The target, the bacterial 16S rRNA (guanine(966)-N(2))-methyltransferase RsmD: MRVIAGTLKGRKLHPLRGLRIRPTTDYLRESIFNILAPLAEGAVVLDLFAGTGSLGIEALSRGAASTVFVDNHPQAIKILVRNISTCLLQEQGTILKRDILHGLGFLKATGRAFDLVFVDPPYDKAFVKRTLHLLDDCGCIVQGARVVIEHSLRETLPQNVARLERTNERQHGKSLVSFYEFVL

The starting design, a 64-residue minibinder: MKIKLPKIEGLDKDDEESIKLALEALSELYPVEIFEEFFEELKKMGIKSSEQFLKAFYKFVKKK

Structure prediction before any mutation:
């Protein structure tokens, strides 16, 4: 997997070894950022269930101001540290090992207000709706923030989750990508 | 190469585990001497989180 565009275009990312994971493909990542453009420029990004960090790193390559990467898996933390270090993103990237299911209160310590959020949890474990409610409640996302969710065809997401309103949905093979906006 | 993290008062277990995981990854990128020097500086810091630890480390190596 590689960075598609921006200042790090063509840079290869270290994969998660020994994990059964669904990597976001280069095509899916390109499609997401084509829809988001130009929102990545200057964005304060939150990458939940970050994995290798491919989405958050792509945003930084395209001019995002910062990314907070969150994952609970020990191997993901190791790969995130390696990828951020080798891409020289240490000043723009923050890595947190946290279990999101225990709440997003830890984000207050970052002092950041997020305007672009990626949500790419393990499929079919009912994490998506819970994570969207946690995002609504955390007080850390701005009005107009975009939330991008990758989920399975089997996980139907509602038009609204609290103050998050779906604005777009695209099918890519056996996956859906849903786009929400935080609307007061 | 094994890096021995000194005891840091006031860290919770999740932050300590995060730091150990980060050091495993960083030990492949930096020589052991960098960590030995950093740990001497770390004793003077009031590090309370893995985020503060990593920020302090990256600032330390940037001076090199």
């Amino acid at each position: 997997m590689r960075v598609i565009a921006g200042t790090l275009k063509g840079r290869k990312l270290h994969p998660l070894r020994g994990l059964r994971i669904r990597p976001t493909t280069d095509y899916l990542r390109e499609s997401i950022f084509n829809i988001l453009a130009p929102l990545a420029e200057g964005a304060v990004v939150l990458d939940l269930f970050a994995g290798t960090g491919s989405l958050g790193i792509e945003a930084l390559s395209r001019g995002a101001a910062s990314t907070v990467f969150v994952d609970n898996h020990p191997q993901a933390i190791k790969i995130l540290v390696r990828n951020i270090s080798t891409c020289l993103l240490q000043e723009q990237g923050t890595i947190l090992k946290r279990d999101i299911l225990h709440g997003l209160g830890f984000l207050k310590a970052t002092g950041r207000a997020f305007d672009l959020v990626f949500v790419d949890p393990p499929y079919d474990k009912a994490f998506v709706k819970r994570t969207l409610h946690l995002l609504d409640d955390c007080g850390c996302i701005v009005q107009g923030a975009r939330v991008v969710i990758e989920h399975s065809l089997r996980e139907t997401l509602p038009q609204n989750v609290a103050r998050l309103e779906r604005t777009n949905e695209r099918q890519h093979g056996k996956s859906l990508v849903s786009f929400y906006e935080f609307v007061l | 190469m094994k890096i021995k993290l000194p005891k840091i008062e006031g860290l919770d277990k999740d932050d300590e585990e995060s730091i150990k995981l980060a050091l495993e990854a960083l030990s492949e990128l930096y020589p052991v001497e960098i960590f030995e020097e950093f740990f001497e500086e770390l004793k003077k810091m009031g590090i309370k989180s893995s985020e503060q630890f990593l920020k302090a480390f990256y600032k330390f190596v940037k001076k090199k």

The site on RsmD combined a helix, carrying Pro74, Ile77, Lys78, Val81, Arg82 and Ser85, with a loop and a strand that included Thr94, Lys97 and Arg98. It offered nonpolar side chains bordered by positive charges. The binder's first helix lay against the target's helix and strand, while its third helix reached Ser85, Gln90, Glu91 and Thr94 of the target.

Every structure and every effect on binding described here was computed, not measured. Each candidate was built on the best design so far, called the parent, and compared with it.

## Candidate 1: L21D+E28Y

L21D+E28Y was predicted to be deleterious and was dropped. In the parent's first helix, Leu21 nestled among target Pro74, Ile77, Lys78 and Lys97, and Glu28 formed a salt bridge with target Arg82. The candidate could not be placed reliably on the target. Burying a carboxylate in place of leucine and giving up a charge pair were both plausible costs, but their effects could not be separated.

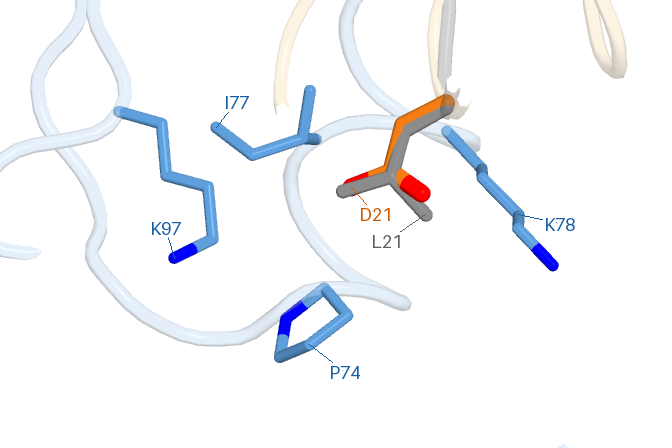
L21D laid onto the parent's pose, with the old side chain in gray, the new one in orange, and target Pro74, Ile77, Lys78 and Lys97 in blue. These views use one predicted model apiece and draw its polar contacts as dashes; the text goes by what most predictions agree on, which may be fewer bonds.

## Candidate 2: E51R

E51R was predicted to be neutral, so the parent stayed. Glutamate and arginine at this third-helix position both rested against target Thr94, suggesting a contact indifferent to charge. Binder Lys55 also ceased to sit near the similarly charged target Arg112, with no evident benefit.

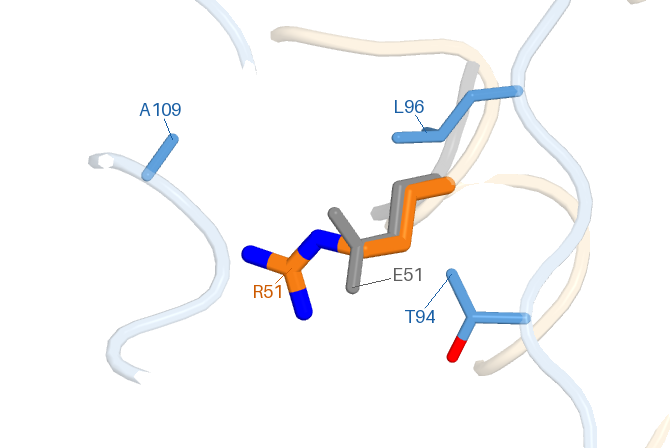
E51R beside target Thr94, Leu96 and Ala109.

## Candidate 3: K62H

With K62H, the modelled interface held level, and the mutation was not adopted. Lys62, near the binder's C-terminus, had formed a salt bridge with target Glu91, whereas histidine found no lasting partner. That bridge probably contributed little, as is common for charge pairs exposed to water.

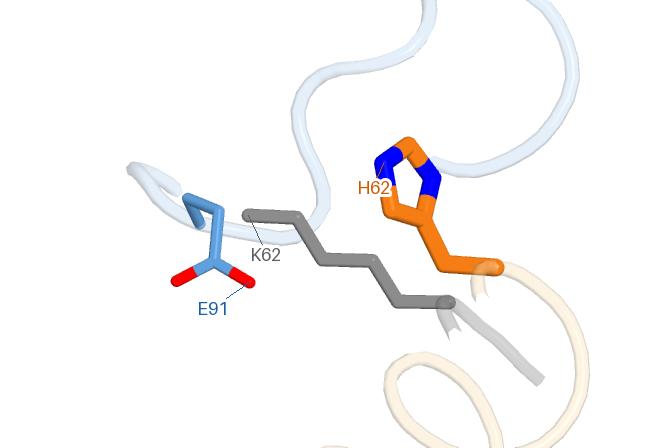
K62H with target Glu91.

## Candidate 4: V32I+G46P

V32I+G46P performed about like the parent in silico and was set aside. Position 32 lay in the binder's second helix and position 46 in a loop, and neither engaged the target consistently before or after mutation.

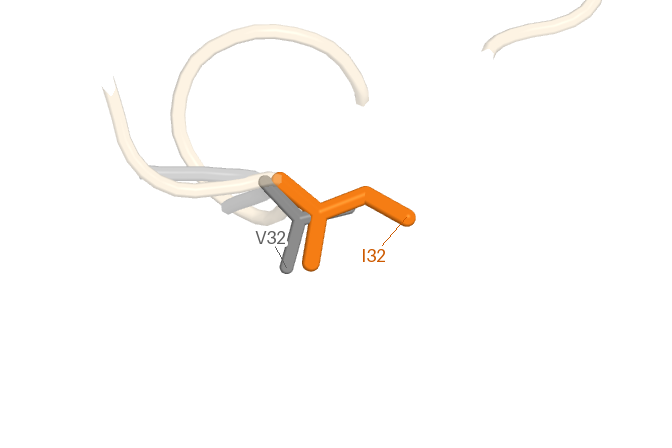
V32I, with no target residue near enough to be drawn.

## Candidate 5: L21W

The modelled interface deteriorated with L21W, and leucine was kept. Binder Leu21 had fitted between target Pro74, Ile77, Lys78 and Lys97, but the tryptophan variant had no dependable binding arrangement. Since tryptophan is also hydrophobic, the likely problem was a rigid double ring too large for that space.

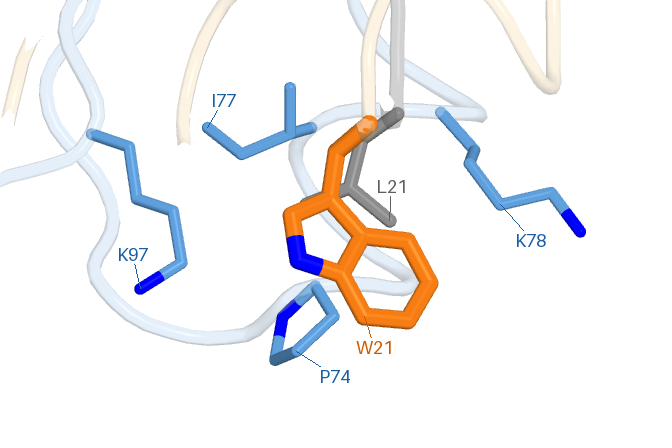
L21W among target Pro74, Ile77, Lys78 and Lys97.

## Candidate 6: E24L

E24L underperformed in silico and was discarded. Glu24, on the binder's first helix, had lain along target Lys78 and paired with its charge. With leucine, the binder's placement became uncertain. Leucine could in principle touch the lysine's carbon chain but offers its amino group nothing, so the loss of a polar partner may explain the result.

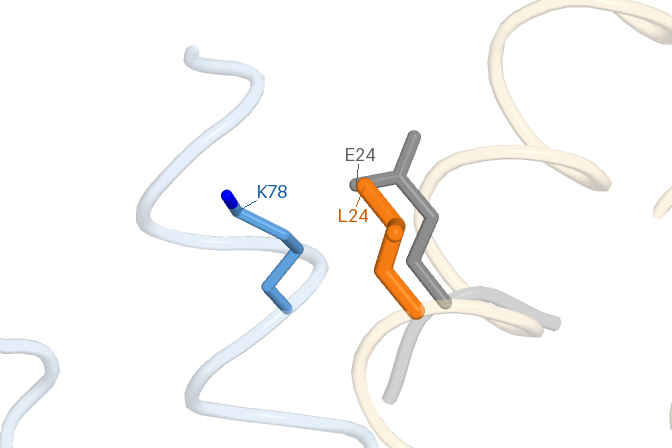
E24L next to target Lys78.

## Candidate 7: E17L+L21S

The prediction for E17L+L21S was deleterious, leaving the parent in place. Binder Glu17 had leaned on target Lys97 and formed a salt bridge with it, while Leu21 covered the neighbouring patch around target Ile77. The new complex was too uncertain for its contacts to be read. Serine probably left that patch poorly filled, consistent with the other replacements of Leu21, although removing Glu17 could also have mattered.

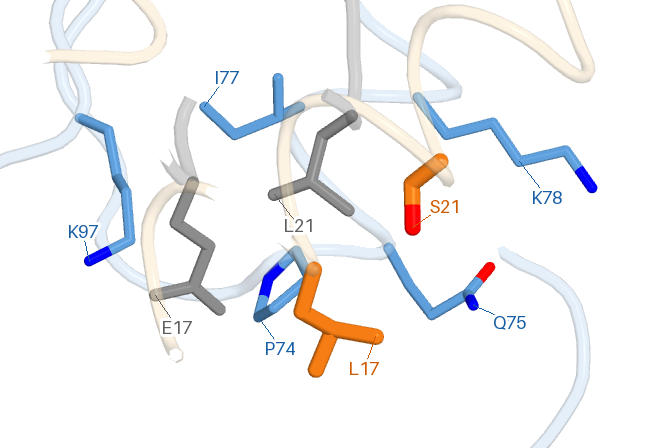
E17L+L21S with target Pro74, Gln75, Ile77, Lys78 and Lys97.

## Candidate 8: E24Q

E24Q came out neutral in the prediction and was not carried forward. Glutamine still lay against target Lys78, exchanging the salt bridge for a hydrogen bond, and binder Leu29 picked up a contact with target Thr86. Taken with E24L, this suggested that position 24 needed a polar group for the lysine more than a full negative charge.

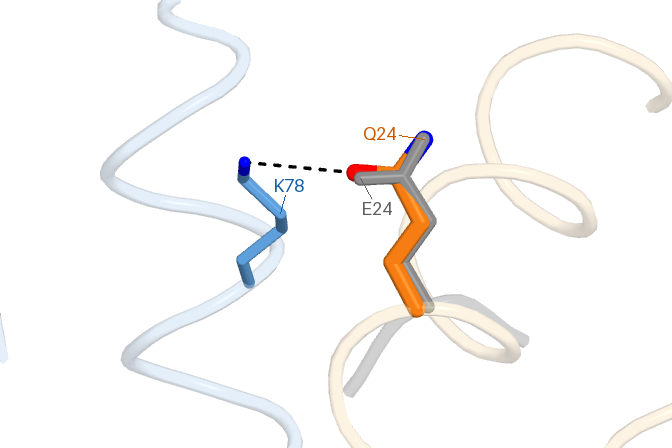
E24Q alongside target Lys78.

## Candidate 9: S18F

S18F outperformed the parent in silico by a wide margin and became the new parent. Ser18, on the binder's first helix, had only grazed target Lys97. Phenylalanine pressed against Ile77, Ile95 and Lys97, spanning the target's helix and strand. The gain most likely came from covering nonpolar surface that the small, polar serine had left unused.

Elsewhere, binder Leu29 gained contacts with target Arg82 and Thr86, binder Asp15 lost its salt bridge to target Arg98, and binder Lys55 no longer sat close to target Arg112.

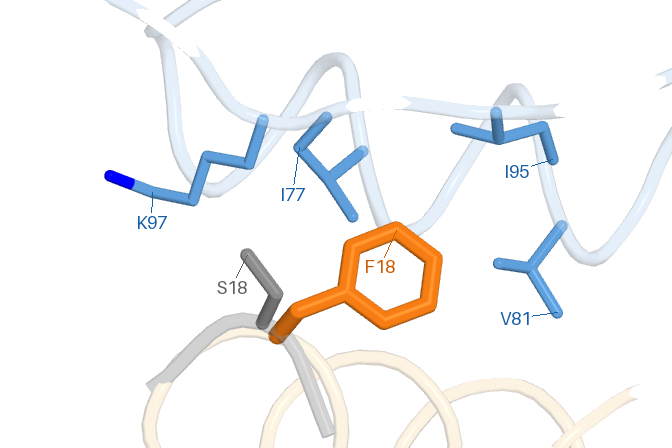
S18F with target Ile77, Val81, Ile95 and Lys97.

## Candidate 10: E36D

E36D left the modelled interface essentially unchanged and was not retained. It shortened an acidic side chain on the binder's second helix, and neither version made a persistent contact with the target.

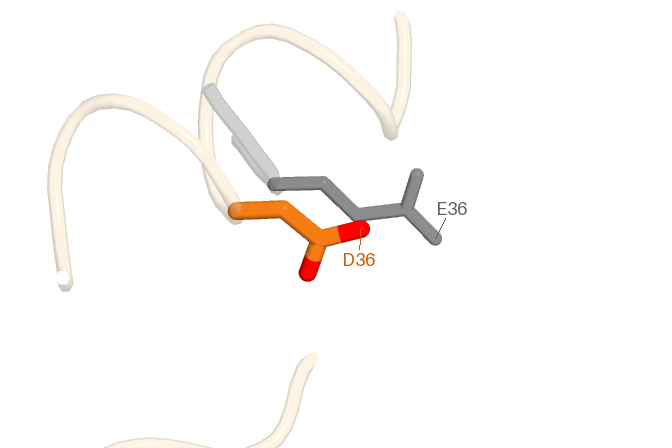
E36D, with no target residue within drawing range.

## Candidate 11: F18K

F18K was predicted to be strongly deleterious, so phenylalanine stayed. The mutation removed the ring that had rested on target Ile77, Ile95 and Lys97, and no trustworthy placement of the binder emerged. Lysine presumably both sacrificed that packing and brought a positive charge into a nonpolar spot near target Lys97 and Arg98.

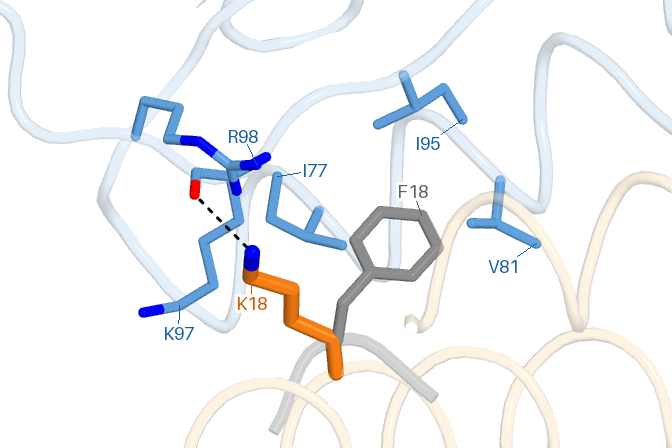
F18K amid target Ile77, Val81, Ile95, Lys97 and Arg98.

## Candidate 12: A22W

A22W underperformed the parent in silico and was rejected. Alanine and tryptophan at this first-helix position both touched target Val81, so the added bulk reached no new partner, and binder Leu29 lost contact with target Arg82. The helices may have approached too closely here to accommodate a large ring comfortably.

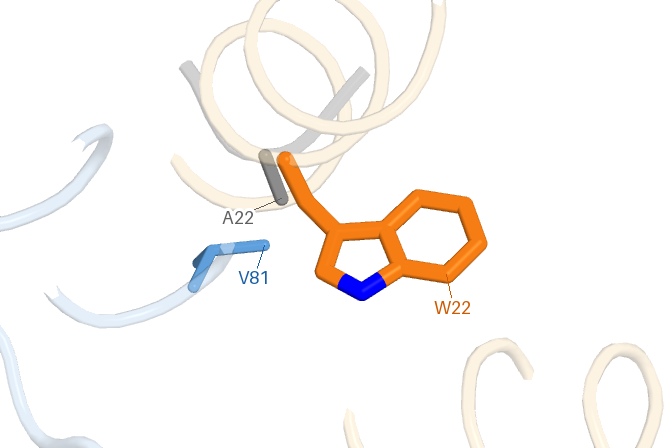
A22W opposite target Val81.

## Candidate 13: L26F

With L26F, the modelled interface deteriorated sharply, and the parent stood. Leu26, on the binder's first helix, had contacted target Val81, and phenylalanine did too, so the contacts did not explain the drop. A poor fit of the flat ring, against the target or within the binder, was one possibility.

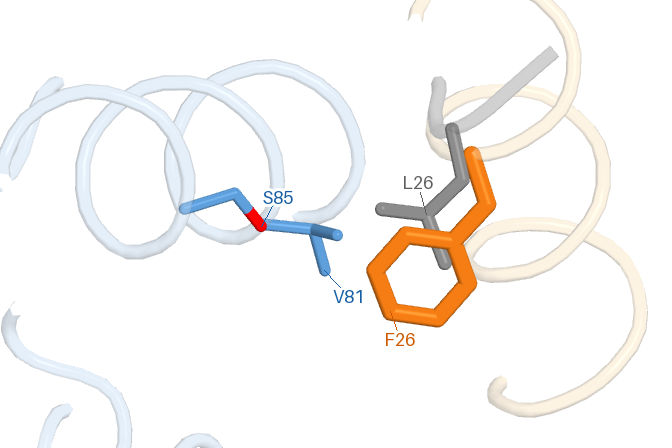
L26F near target Val81 and Ser85.

## Candidate 14: F18L

F18L was predicted to be neutral, and the parent kept Phe18. Leucine held on to target Ile95 and Lys97 and traded Ile77 for Leu96. Binder Asp12 and Asp15 formed salt bridges with target Arg98, which Asp14 also touched, while binder Glu24 and Leu29 lost their packing against target Lys78 and Arg82, respectively. Alongside serine and lysine, this result implied that position 18 needed a sizeable hydrophobic side chain, though not necessarily an aromatic one.

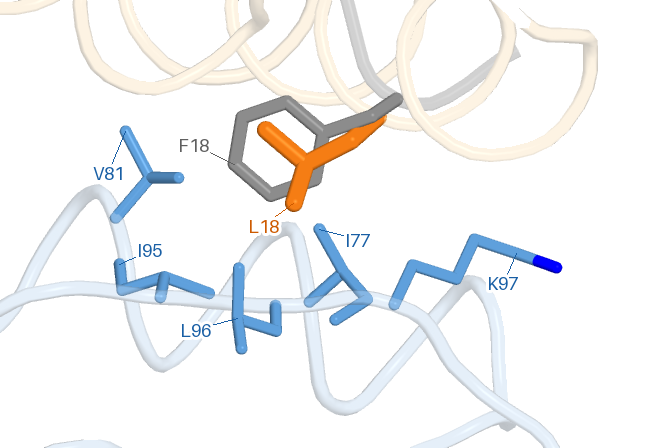
F18L with target Ile77, Val81, Ile95, Leu96 and Lys97.

## Candidate 15: L54M

The modelled interface improved with L54M, which joined S18F in the parent. Leu54, on the binder's third helix, had made no sustained target contact, and methionine only brushed target Val81. However, binder Phe18 now also reached Val81, and target Arg98 gained a contact with binder Asp14 and a salt bridge with Asp15. Binder Leu29 lost touch with target Arg82. The flexible methionine may have acted indirectly, letting the first helix settle more favorably.

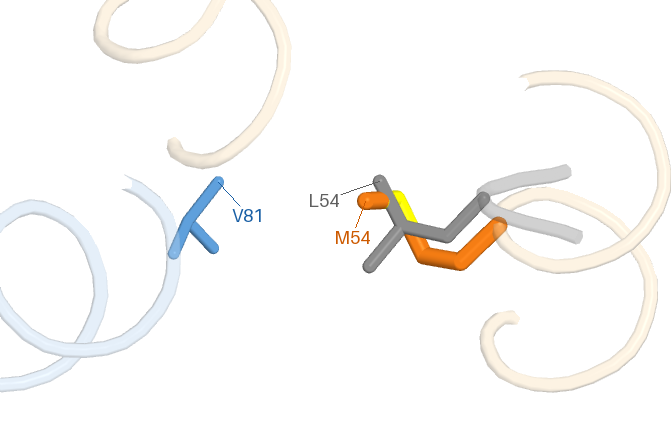
L54M close to target Val81.

## Candidate 16: A25V+G46D

A25V+G46D was predicted to be beneficial, and both mutations were carried forward. Ala25, on the binder's first helix, had touched target Lys78 and Val81, and valine extended that contact to Arg82. Binder Glu24 stopped packing against target Lys78, though their salt bridge survived, and binder Leu29 left target Thr86. Loop residue 46 had no stable target contact as either glycine or aspartate. Fuller packing by valine was the more visible explanation, but neither mutation was tested alone.

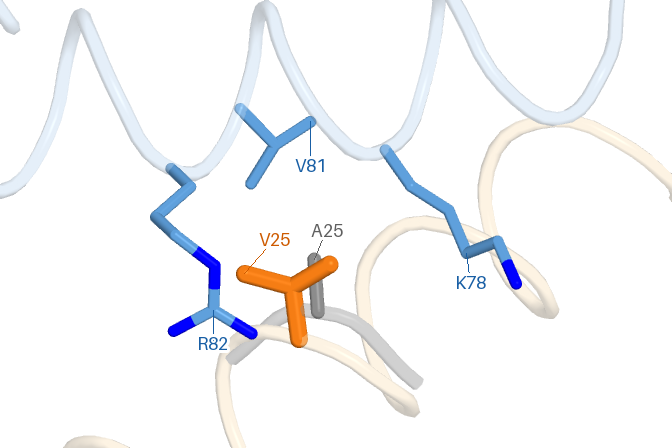
A25V facing target Lys78, Val81 and Arg82.

## Candidate 17: E28F

E28F underperformed in silico and was not kept. Binder Glu28 had formed a salt bridge with target Arg82, whereas phenylalanine found no consistent contact, and binder Lys55 again approached the positive target Arg112. The ring apparently gave up a useful charge pair for nothing in return. The earlier candidate containing E28Y agreed with this reading, although it had also changed Leu21.

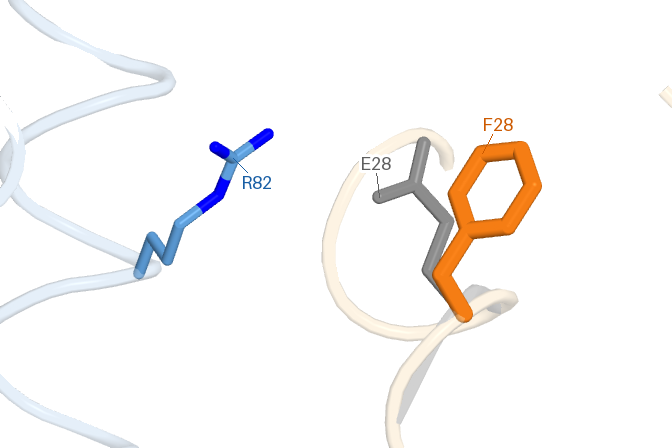
E28F beside target Arg82.

## The resulting design

The best design carried S18F+A25V+G46D+L54M. It far outperformed the starting design in silico, and its interface was predicted with confidence.

Its sequence: MKIKLPKIEGLDKDDEEFIKLALEVLSELYPVEIFEEFFEELKKMDIKSSEQFMKAFYKFVKKK

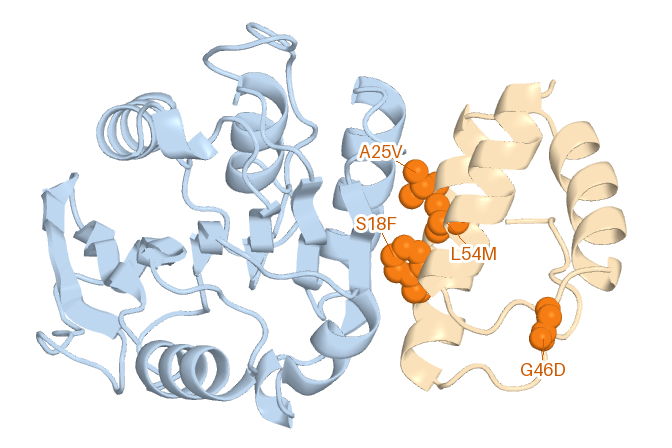
The whole final complex, with the target in pale blue, the binder in pale orange and the side chains that differ from the start as orange spheres.

## What this target wants

The predictions favored a binder helix with a well-fitted hydrophobic face over target Pro74, Ile77, Val81 and Ile95. The largest gain came at binder position 18, between the target's helix and strand, where phenylalanine and leucine served about equally. The rest of that face did best with Leu21, a small Ala22, Leu26 and Val25, the last tested only together with Asp46. Methionine was preferred to leucine at binder position 54, perhaps for indirect support.

Around this core, the models favored acidic or polar partners for the target's basic residues. Binder Glu28 paired with target Arg82, Glu17 with Lys97, and Asp12 and Asp15 with Arg98, although the Lys97 and Arg98 pairs were never tested in isolation. Either glutamate or glutamine at position 24 suited target Lys78. On the binder's third helix, the unmutated Tyr58 hydrogen-bonded to target Ser85 and touched Gln90, while positions 51 and 62 tolerated the replacements tried.

The predictions argued against lysine at binder position 18, large aromatic rings at 21, 22 or 26, and hydrophobic replacements for the glutamates at 24 and 28. Small polar or acidic residues at 21 also looked unfavorable, though they appeared only in paired mutations.